Researcher: The target is a DksA/TraR C4-type zinc finger protein from Cryobacterium, possibly just one domain of it, and the binder is a nanobody.

Target sequence: MPSNPLTPDELHAFDLLLTEHRTEITDKIQGLADTFAGVQGARSDGSTDGAHDAEASSLRTEWSRMSKFQGEFATELDAIDRALARVADGSYGFCSRGGERIGQERLEYRPASELCIDCARQLESSRRR

Starting nanobody: QVQLQESGGGLVQAGGSLRVSCAASGRNFAALYAAWFRQAPGKEREFLAAMGLLGTTKYGDSVRGRFTISRDYAKNSVDLQLDGLRPEDTAVYYCAATYYFRGVPDPEAYSYWGQGTQVTVSS

Folding the sequences together gives this model.
Amino acid sequence: MPSNPLTPDELHAFDLLLTEHRTEITDKIQGLADTFAGVQGARSDGSTDGAHDAEASSLRTEWSRMSKFQGEFATELDAIDRALARVADGSYGFCSRGGERIGQERLEYRPASELCIDCARQLESSRRR
Amino acid sequence: QVQLQESGGGLVQAGGSLRVSCAASGRNFAALYAAWFRQAPGKEREFLAAMGLLGTTKYGDSVRGRFTISRDYAKNSVDLQLDGLRPEDTAVYYCAATYYFRGVPDPEAYSYWGQGTQVTVSS
């Protein structure tokens, strides 16, 4: 592997940042799981056998919204874990597609980035086909 | 939770210099994106400077060229060097921080705030 584009102090700073982001996302996932348990309990207690009331409809809407957020948080958590793995193996800061250094502002705005801006744009273009 | 503490304020004559420092307790400040604001009596908080983890800086127009933001990794602090001070620089100086760098003047972009340090510039 080429030498890391970040200094040891900078790598340490991003390791801590990513770890803190991971904690925040994990907390959000746990909070959502607690809310799901409450929604599931209300559905069980409320019985949906043959019911068409507004309460049952409101709970289904809330369940769908919560499930969407859970998927989004899980995706973000996975990206963070991959970034932490790249810190550990010495490849953090390199574009995983072309090996170029990821730009400074891109890393500062999106610390879990795996691709430089050019490769990210190319990937988005190919997915539209 | 992060608690920020400013230090280094005081009384200085016009044309003088001060260095204000911001330290974090409970967490390594190196992982926080930091900014300095100030607030004079009867005015809204004014953005002074921000620094990202890789050294990207932004400055408010009123202080560009006179104030310099820097990190001290050994002291776990983010400092603001105040040069060429004028009486209109008299204010409470606040440290702010967040895990999400935006480099913006909006105080609502920052999650953590210190209690402030007074800087008074006499004629």

What is the site like?

Modeller: It is mostly helical. The target's Phe14, Leu16, Leu17, Leu107 and Tyr109 offer hydrophobic surface among acidic residues such as Glu20, Glu24 and Glu108. Every structure and binding change here comes from computation, with no laboratory measurement. Numbering is sequential along each chain, with no antibody scheme.

Researcher: Taking each step from the best design so far, what does Phe101Met do to binding?

Modeller: It is predicted to weaken binding. The binder's Phe101, in CDR3, rests against the target's Glu108 and Tyr109, and with methionine no reliable pose emerges. A flexible chain probably substitutes poorly for a flat ring there. The starting design stays.

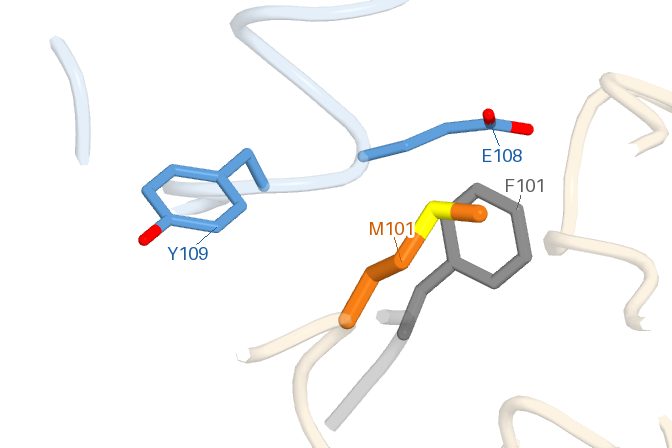
Phe101Met beside the target's Glu108 and Tyr109, with the old side chain gray, the new one orange and target residues blue. Throughout, dashed lines are the polar contacts of just the one model drawn; the text goes by what most predictions agree on, which may be fewer bonds.

Researcher: Does Thr57Ala confer improved recognition of the target?

Modeller: Yes, predicted recognition improves. Neither residue at this CDR2 position keeps steady contact with the target. However, the binder's Lys58 gains a salt bridge to the target's Glu105, and its Tyr100 now packs against the target's Glu24. The effect seems indirect, perhaps through how the loop settles. This becomes the best design so far.

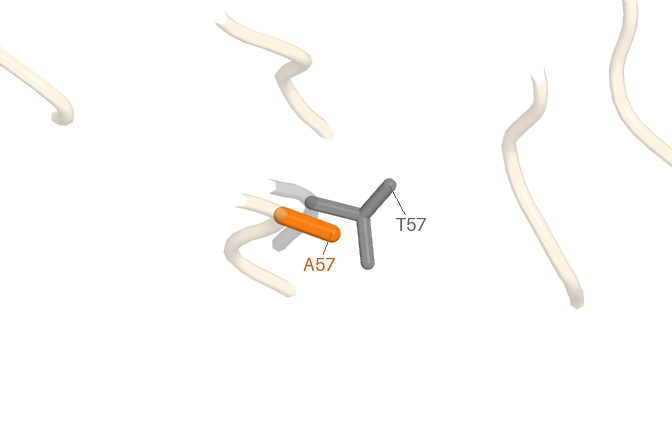
Thr57Ala, with no target residue near enough to be drawn.

Researcher: Explain how Asn28Glu/Leu54Tyr changes binding.

Modeller: It severely erodes predicted binding, and the nanobody can no longer be placed with confidence. Its Asn28, in CDR1, only grazes the target's Leu16 and Glu20. Its Leu54, in CDR2, nestles among the target's Leu6, Glu10, Phe14, Gln104, Leu107 and Glu108, with backbone hydrogen bonds to Gln104 and Glu108. Tyrosine may not fit that pocket, and glutamate may repel Glu20, but the two effects cannot be separated. Neither replacement is kept.

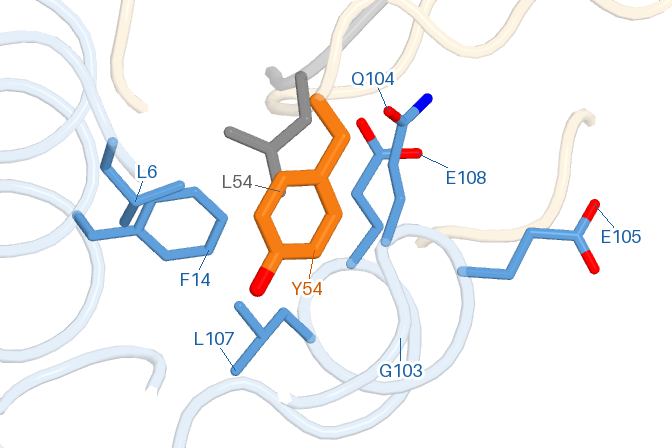
Leu54Tyr laid onto the earlier design's pose, among target residues including Leu6, Phe14, Gln104, Leu107 and Glu108.

Researcher: What does Ala30Gly do to binding?

Modeller: It weakens binding sharply in the prediction, leaving no dependable pose. The binder's Ala30 only brushes the target's Ala13, so contacts do not explain a loss this large. Glycine may make CDR1 too flexible at this point. Alanine stays.

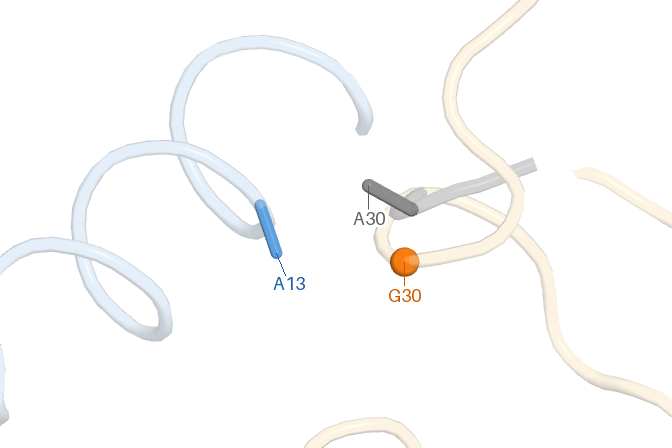
Ala30Gly near the target's Ala13.

Researcher: Does Leu53Tyr/Tyr99Asn improve recognition?

Modeller: No, predicted recognition is far worse, with no convincing pose. The binder's Leu53 lies against the target's Phe14 and Leu17, and its backbone hydrogen-bonds to Glu108. The binder's Tyr99 covers the target's Leu17 and Glu20, with a backbone bond to His21. Added bulk at 53 or the lost ring at 99 could each spoil the packing around Leu17. Both replacements are dropped.

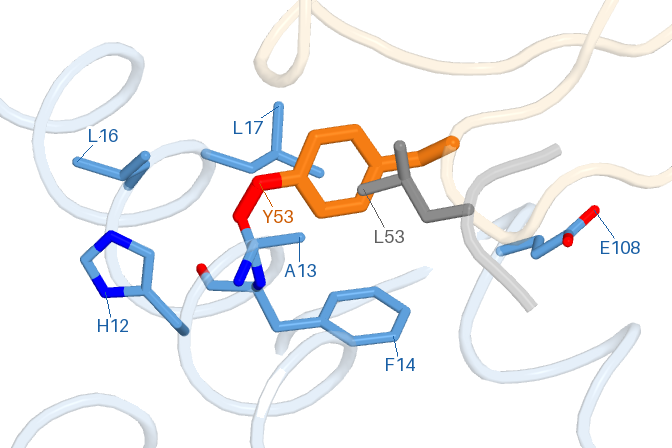
Leu53Tyr with target residues including Ala13, Phe14, Leu17 and Glu108.

Researcher: Briefly, how does Lys58Arg/Phe101Tyr change binding?

Modeller: It greatly erodes modelled binding, and the pose becomes uncertain. Beforehand, the binder's Lys58 pairs with the target's Glu105, and its Phe101 meets the target's Glu108 and Tyr109. Arginine keeps the charge and tyrosine keeps the ring, so simple chemistry does not explain the loss or single out either replacement. The Thr57Ala design remains the best so far.

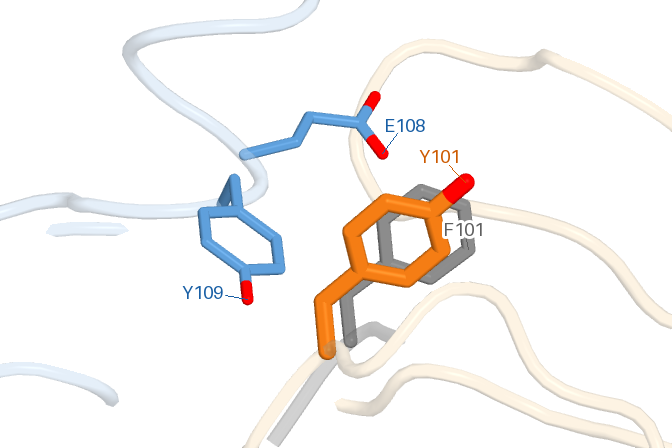
Phe101Tyr next to the target's Glu108 and Tyr109.

Researcher: What does Leu54His do to binding?

Modeller: It is expected to weaken binding greatly, and no reliable pose remains. This time the binder's position 54 changes alone. The pocket lined by the target's Leu6, Phe14 and Leu107 apparently suits leucine's branched hydrocarbon much better than a flat, polar ring. Leucine stays.

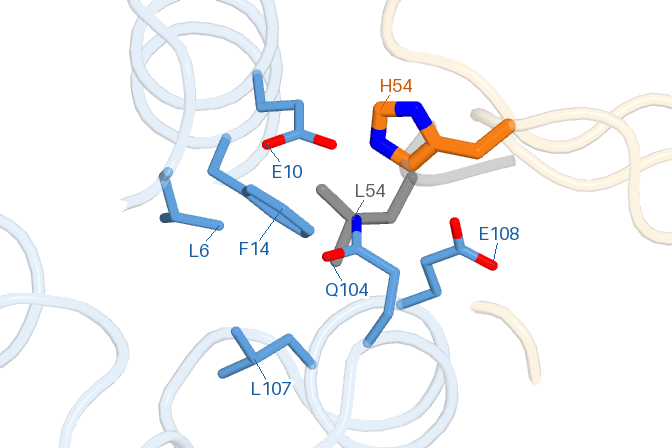
Leu54His among the target's Leu6, Glu10, Phe14, Gln104, Leu107 and Glu108.

Researcher: Does Thr56Ile give better recognition?

Modeller: No, computed recognition worsens drastically, with no trustworthy placement. The binder's Thr56, in CDR2, hydrogen-bonds to the target's Gln104 and Glu108. Isoleucine is similarly branched but lacks the hydroxyl, which suggests those bonds matter. Threonine is retained.

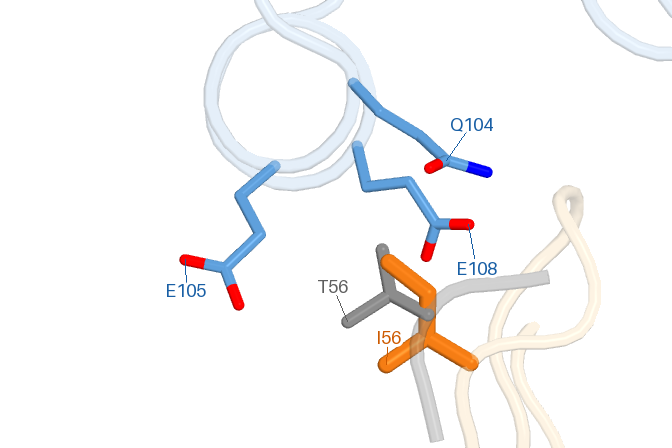
Thr56Ile beside the target's Gln104, Glu105 and Glu108.

Researcher: Explain briefly how Ala31Gly/Tyr99Phe changes binding.

Modeller: It boosts predicted binding. The binder's Ala31 packs against the target's Leu16 and Leu17, whereas glycine only skims those and Ala13. At 99, phenylalanine preserves the packing on the target's Leu17 and Glu20 and the backbone bond to His21, so the hydroxyl looks dispensable. The binder's framework Tyr73 also gains contact with the target's Ala13. Neither replacement can be credited alone, and both enter the best design so far.

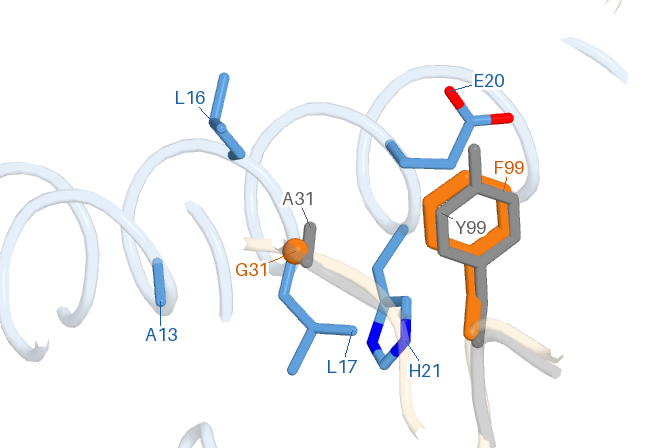
Tyr99Phe and Ala31Gly along the target's Ala13, Leu16, Leu17, Glu20 and His21.

Researcher: What does Gly31Ala/Phe101Tyr do to binding?

Modeller: It weakens binding in the model. The binder's Ala31 restores packing on the target's Leu16 and Leu17, and its Tyr101 meets the target's Glu108 and Tyr109 as phenylalanine does. Yet CDR2 loses ground: Leu53 leaves the target's Ala13, and Thr56 loses its packing on Glu105 and its backbone bond to Glu108. A closer local fit need not help the whole interface. The pair is not kept.

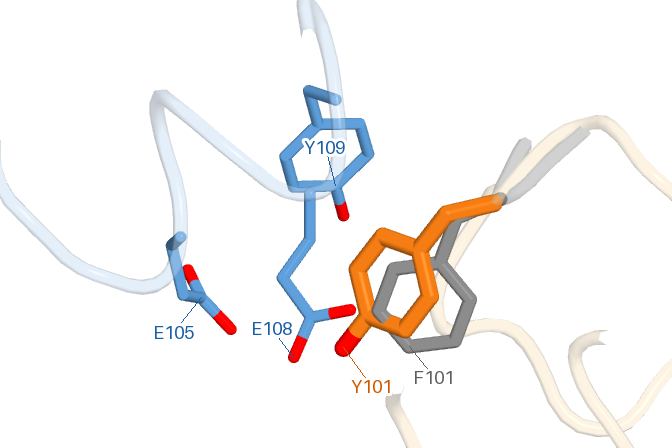
Phe101Tyr with the target's Glu105, Glu108 and Tyr109.

Researcher: Does Asn28Tyr/Thr56Arg improve recognition?

Modeller: No, predicted recognition is much worse, and no clear pose forms. The binder's Asn28 has no steady contact at this stage, while its Thr56 hydrogen-bonds to the target's Gln104 and Glu108 and lies against Glu105. Arginine complements the nearby charge but may be too long to take threonine's place, though the tyrosine could also contribute. Both are discarded.

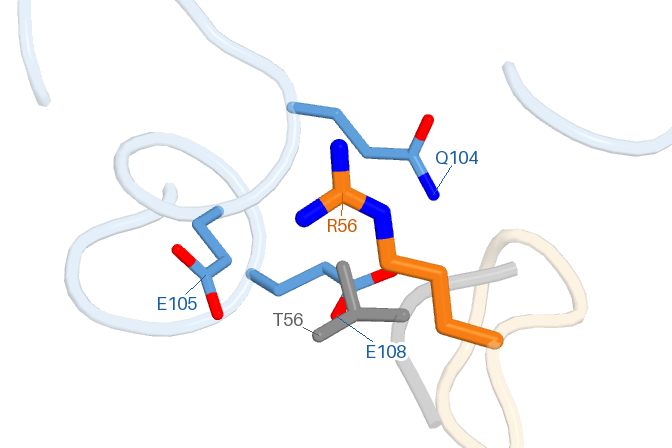
Thr56Arg near the target's Gln104, Glu105 and Glu108.

Researcher: How does Leu54Ile/Gly55Tyr change binding?

Modeller: It erodes predicted binding heavily. The binder's Ile54 keeps most of the pocket but loses the target's Leu107 and the backbone bond to Gln104. Gly55 grazes the target's Gln104 and Glu108, and tyrosine there only grazes Glu108. The binder's Asn28 gains the target's Leu16, but Thr56 loses contacts and Lys58 loses its salt bridge to Glu105. Either the altered branching or the loss of glycine may distort CDR2, and neither is carried forward.

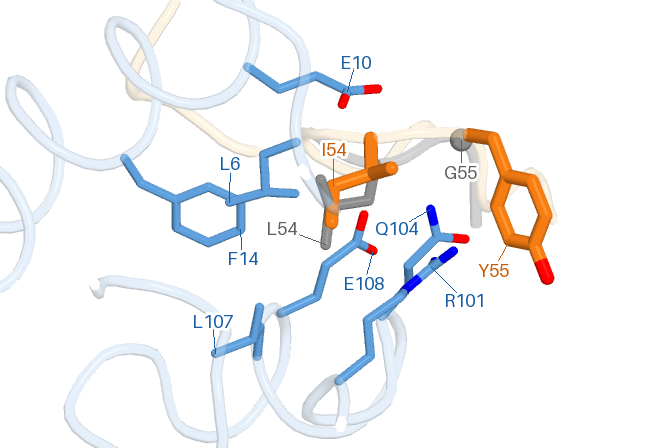
Leu54Ile and Gly55Tyr amid target residues including Leu6, Phe14, Gln104, Leu107 and Glu108.

Researcher: What does Phe29Ser/Phe101Tyr do to binding?

Modeller: It is predicted to strengthen binding. The binder's position 29 makes no steady contact before or after, and Tyr101 retains the target's Glu108 and Tyr109. The binder's Asn28 now packs against the target's Leu16 and Glu20 and hydrogen-bonds to Glu20. That may outweigh Thr56 losing its Glu105 packing and Glu108 backbone bond, and Tyr73 leaving Ala13. Serine might let CDR1 resettle, but neither replacement is seen alone, and Tyr101 also appears in the earlier pairs that fare worse. Both join the best design so far.

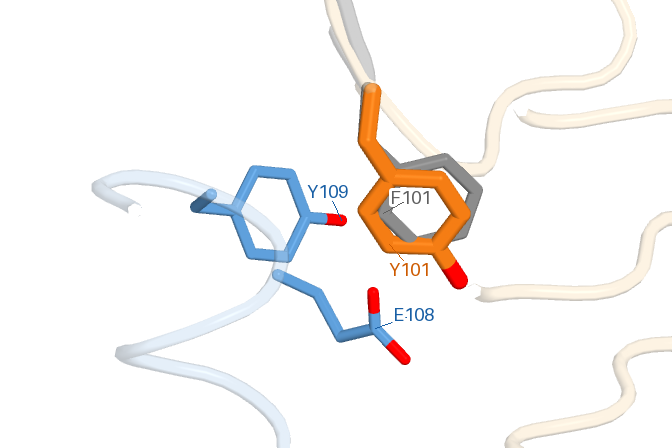
Phe101Tyr against the target's Glu108 and Tyr109.

Researcher: Does Leu53Trp confer improved recognition?

Modeller: No, modelled recognition falls steeply, with no credible pose. The binder's Leu53 fits against the target's Ala13, Phe14 and Leu17 while its backbone bonds to Glu108. Tryptophan is probably too large for that space, consistent with the earlier pair containing tyrosine here. Leucine stays.

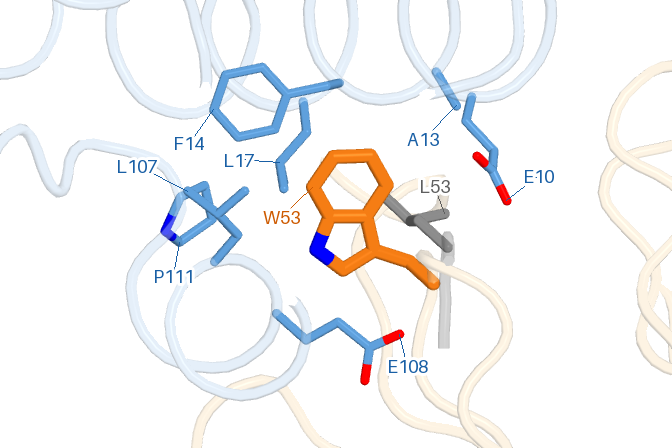
Leu53Trp among target residues including Ala13, Phe14, Leu17 and Glu108.

Researcher: Explain briefly how Gly31Phe/Thr56Arg changes binding.

Modeller: It strongly erodes predicted binding. The binder's Arg56 forms salt bridges to the target's Glu105 and Glu108 in place of threonine's hydrogen bonds to Gln104 and Glu108, but the pose shifts. Phe31 makes no steady contact where glycine skims the target's helix. The binder's Asn28 loses the target's Glu20, and its Tyr33 loses Leu17. The new salt bridges apparently cannot offset a displacement that either larger side chain might cause. Neither is kept.

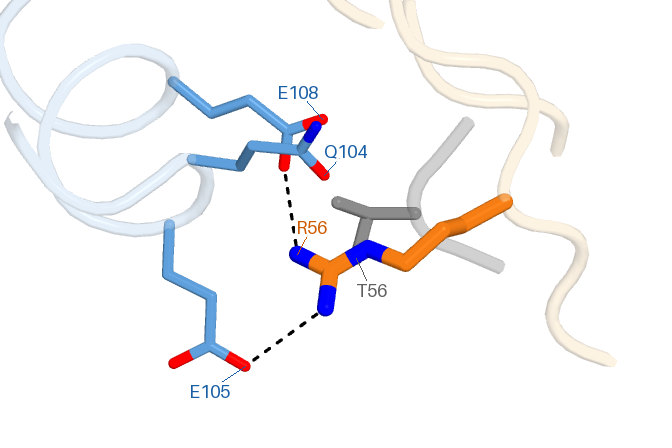
Thr56Arg with the target's Gln104, Glu105 and Glu108.

Researcher: Which design is best overall?

Modeller: The one carrying Phe29Ser/Ala31Gly/Thr57Ala/Tyr99Phe/Phe101Tyr. Its predicted binding is far better than the starting design's, and its modelled interface is confident.

Final nanobody: QVQLQESGGGLVQAGGSLRVSCAASGRNSAGLYAAWFRQAPGKEREFLAAMGLLGTAKYGDSVRGRFTISRDYAKNSVDLQLDGLRPEDTAVYYCAATFYYRGVPDPEAYSYWGQGTQVTVSS

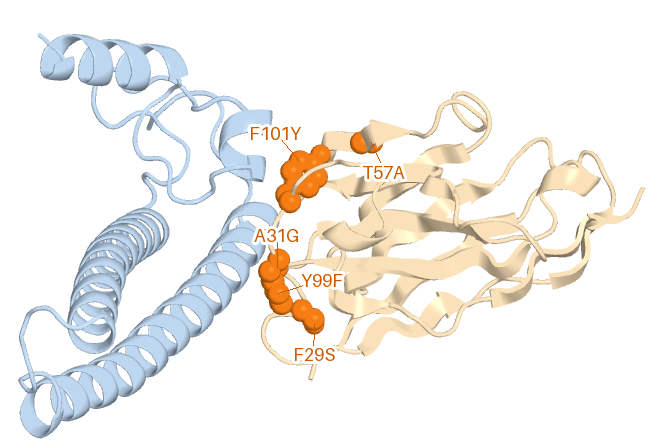
The whole final complex, with the target pale blue, the binder pale orange and side chains that differ from the start as orange spheres.

Researcher: What does this target want from a binder?

Modeller: The predictions favor a closely fitted CDR2. That means leucine at 53 against the target's Ala13, Phe14 and Leu17, leucine at 54 in the pocket of Leu6, Phe14 and Leu107, and threonine at 56 to hydrogen-bond with Gln104 and Glu108.

They also favor aromatic rings around that core. The binder's Tyr33 spans the target's Leu17 and Glu108, Phe99 covers Leu17 and Glu20, Tyr100 meets His21 and Glu24, and phenylalanine or tyrosine at 101 rests on Glu108 and Tyr109. At the edge, the binder's Arg27 and Asn28 make polar contacts with the target's Glu20. Small residues at 29, 31 and 57 accompany the predicted gains while contributing little direct contact.

The predictions argue against bulky or polar rings at 53 and 54, isoleucine at 56, glycine at 30 and methionine at 101. Both pairs with arginine at 56 also fare badly, so on this acidic surface, preserving the fit appears to matter more than adding positive charge.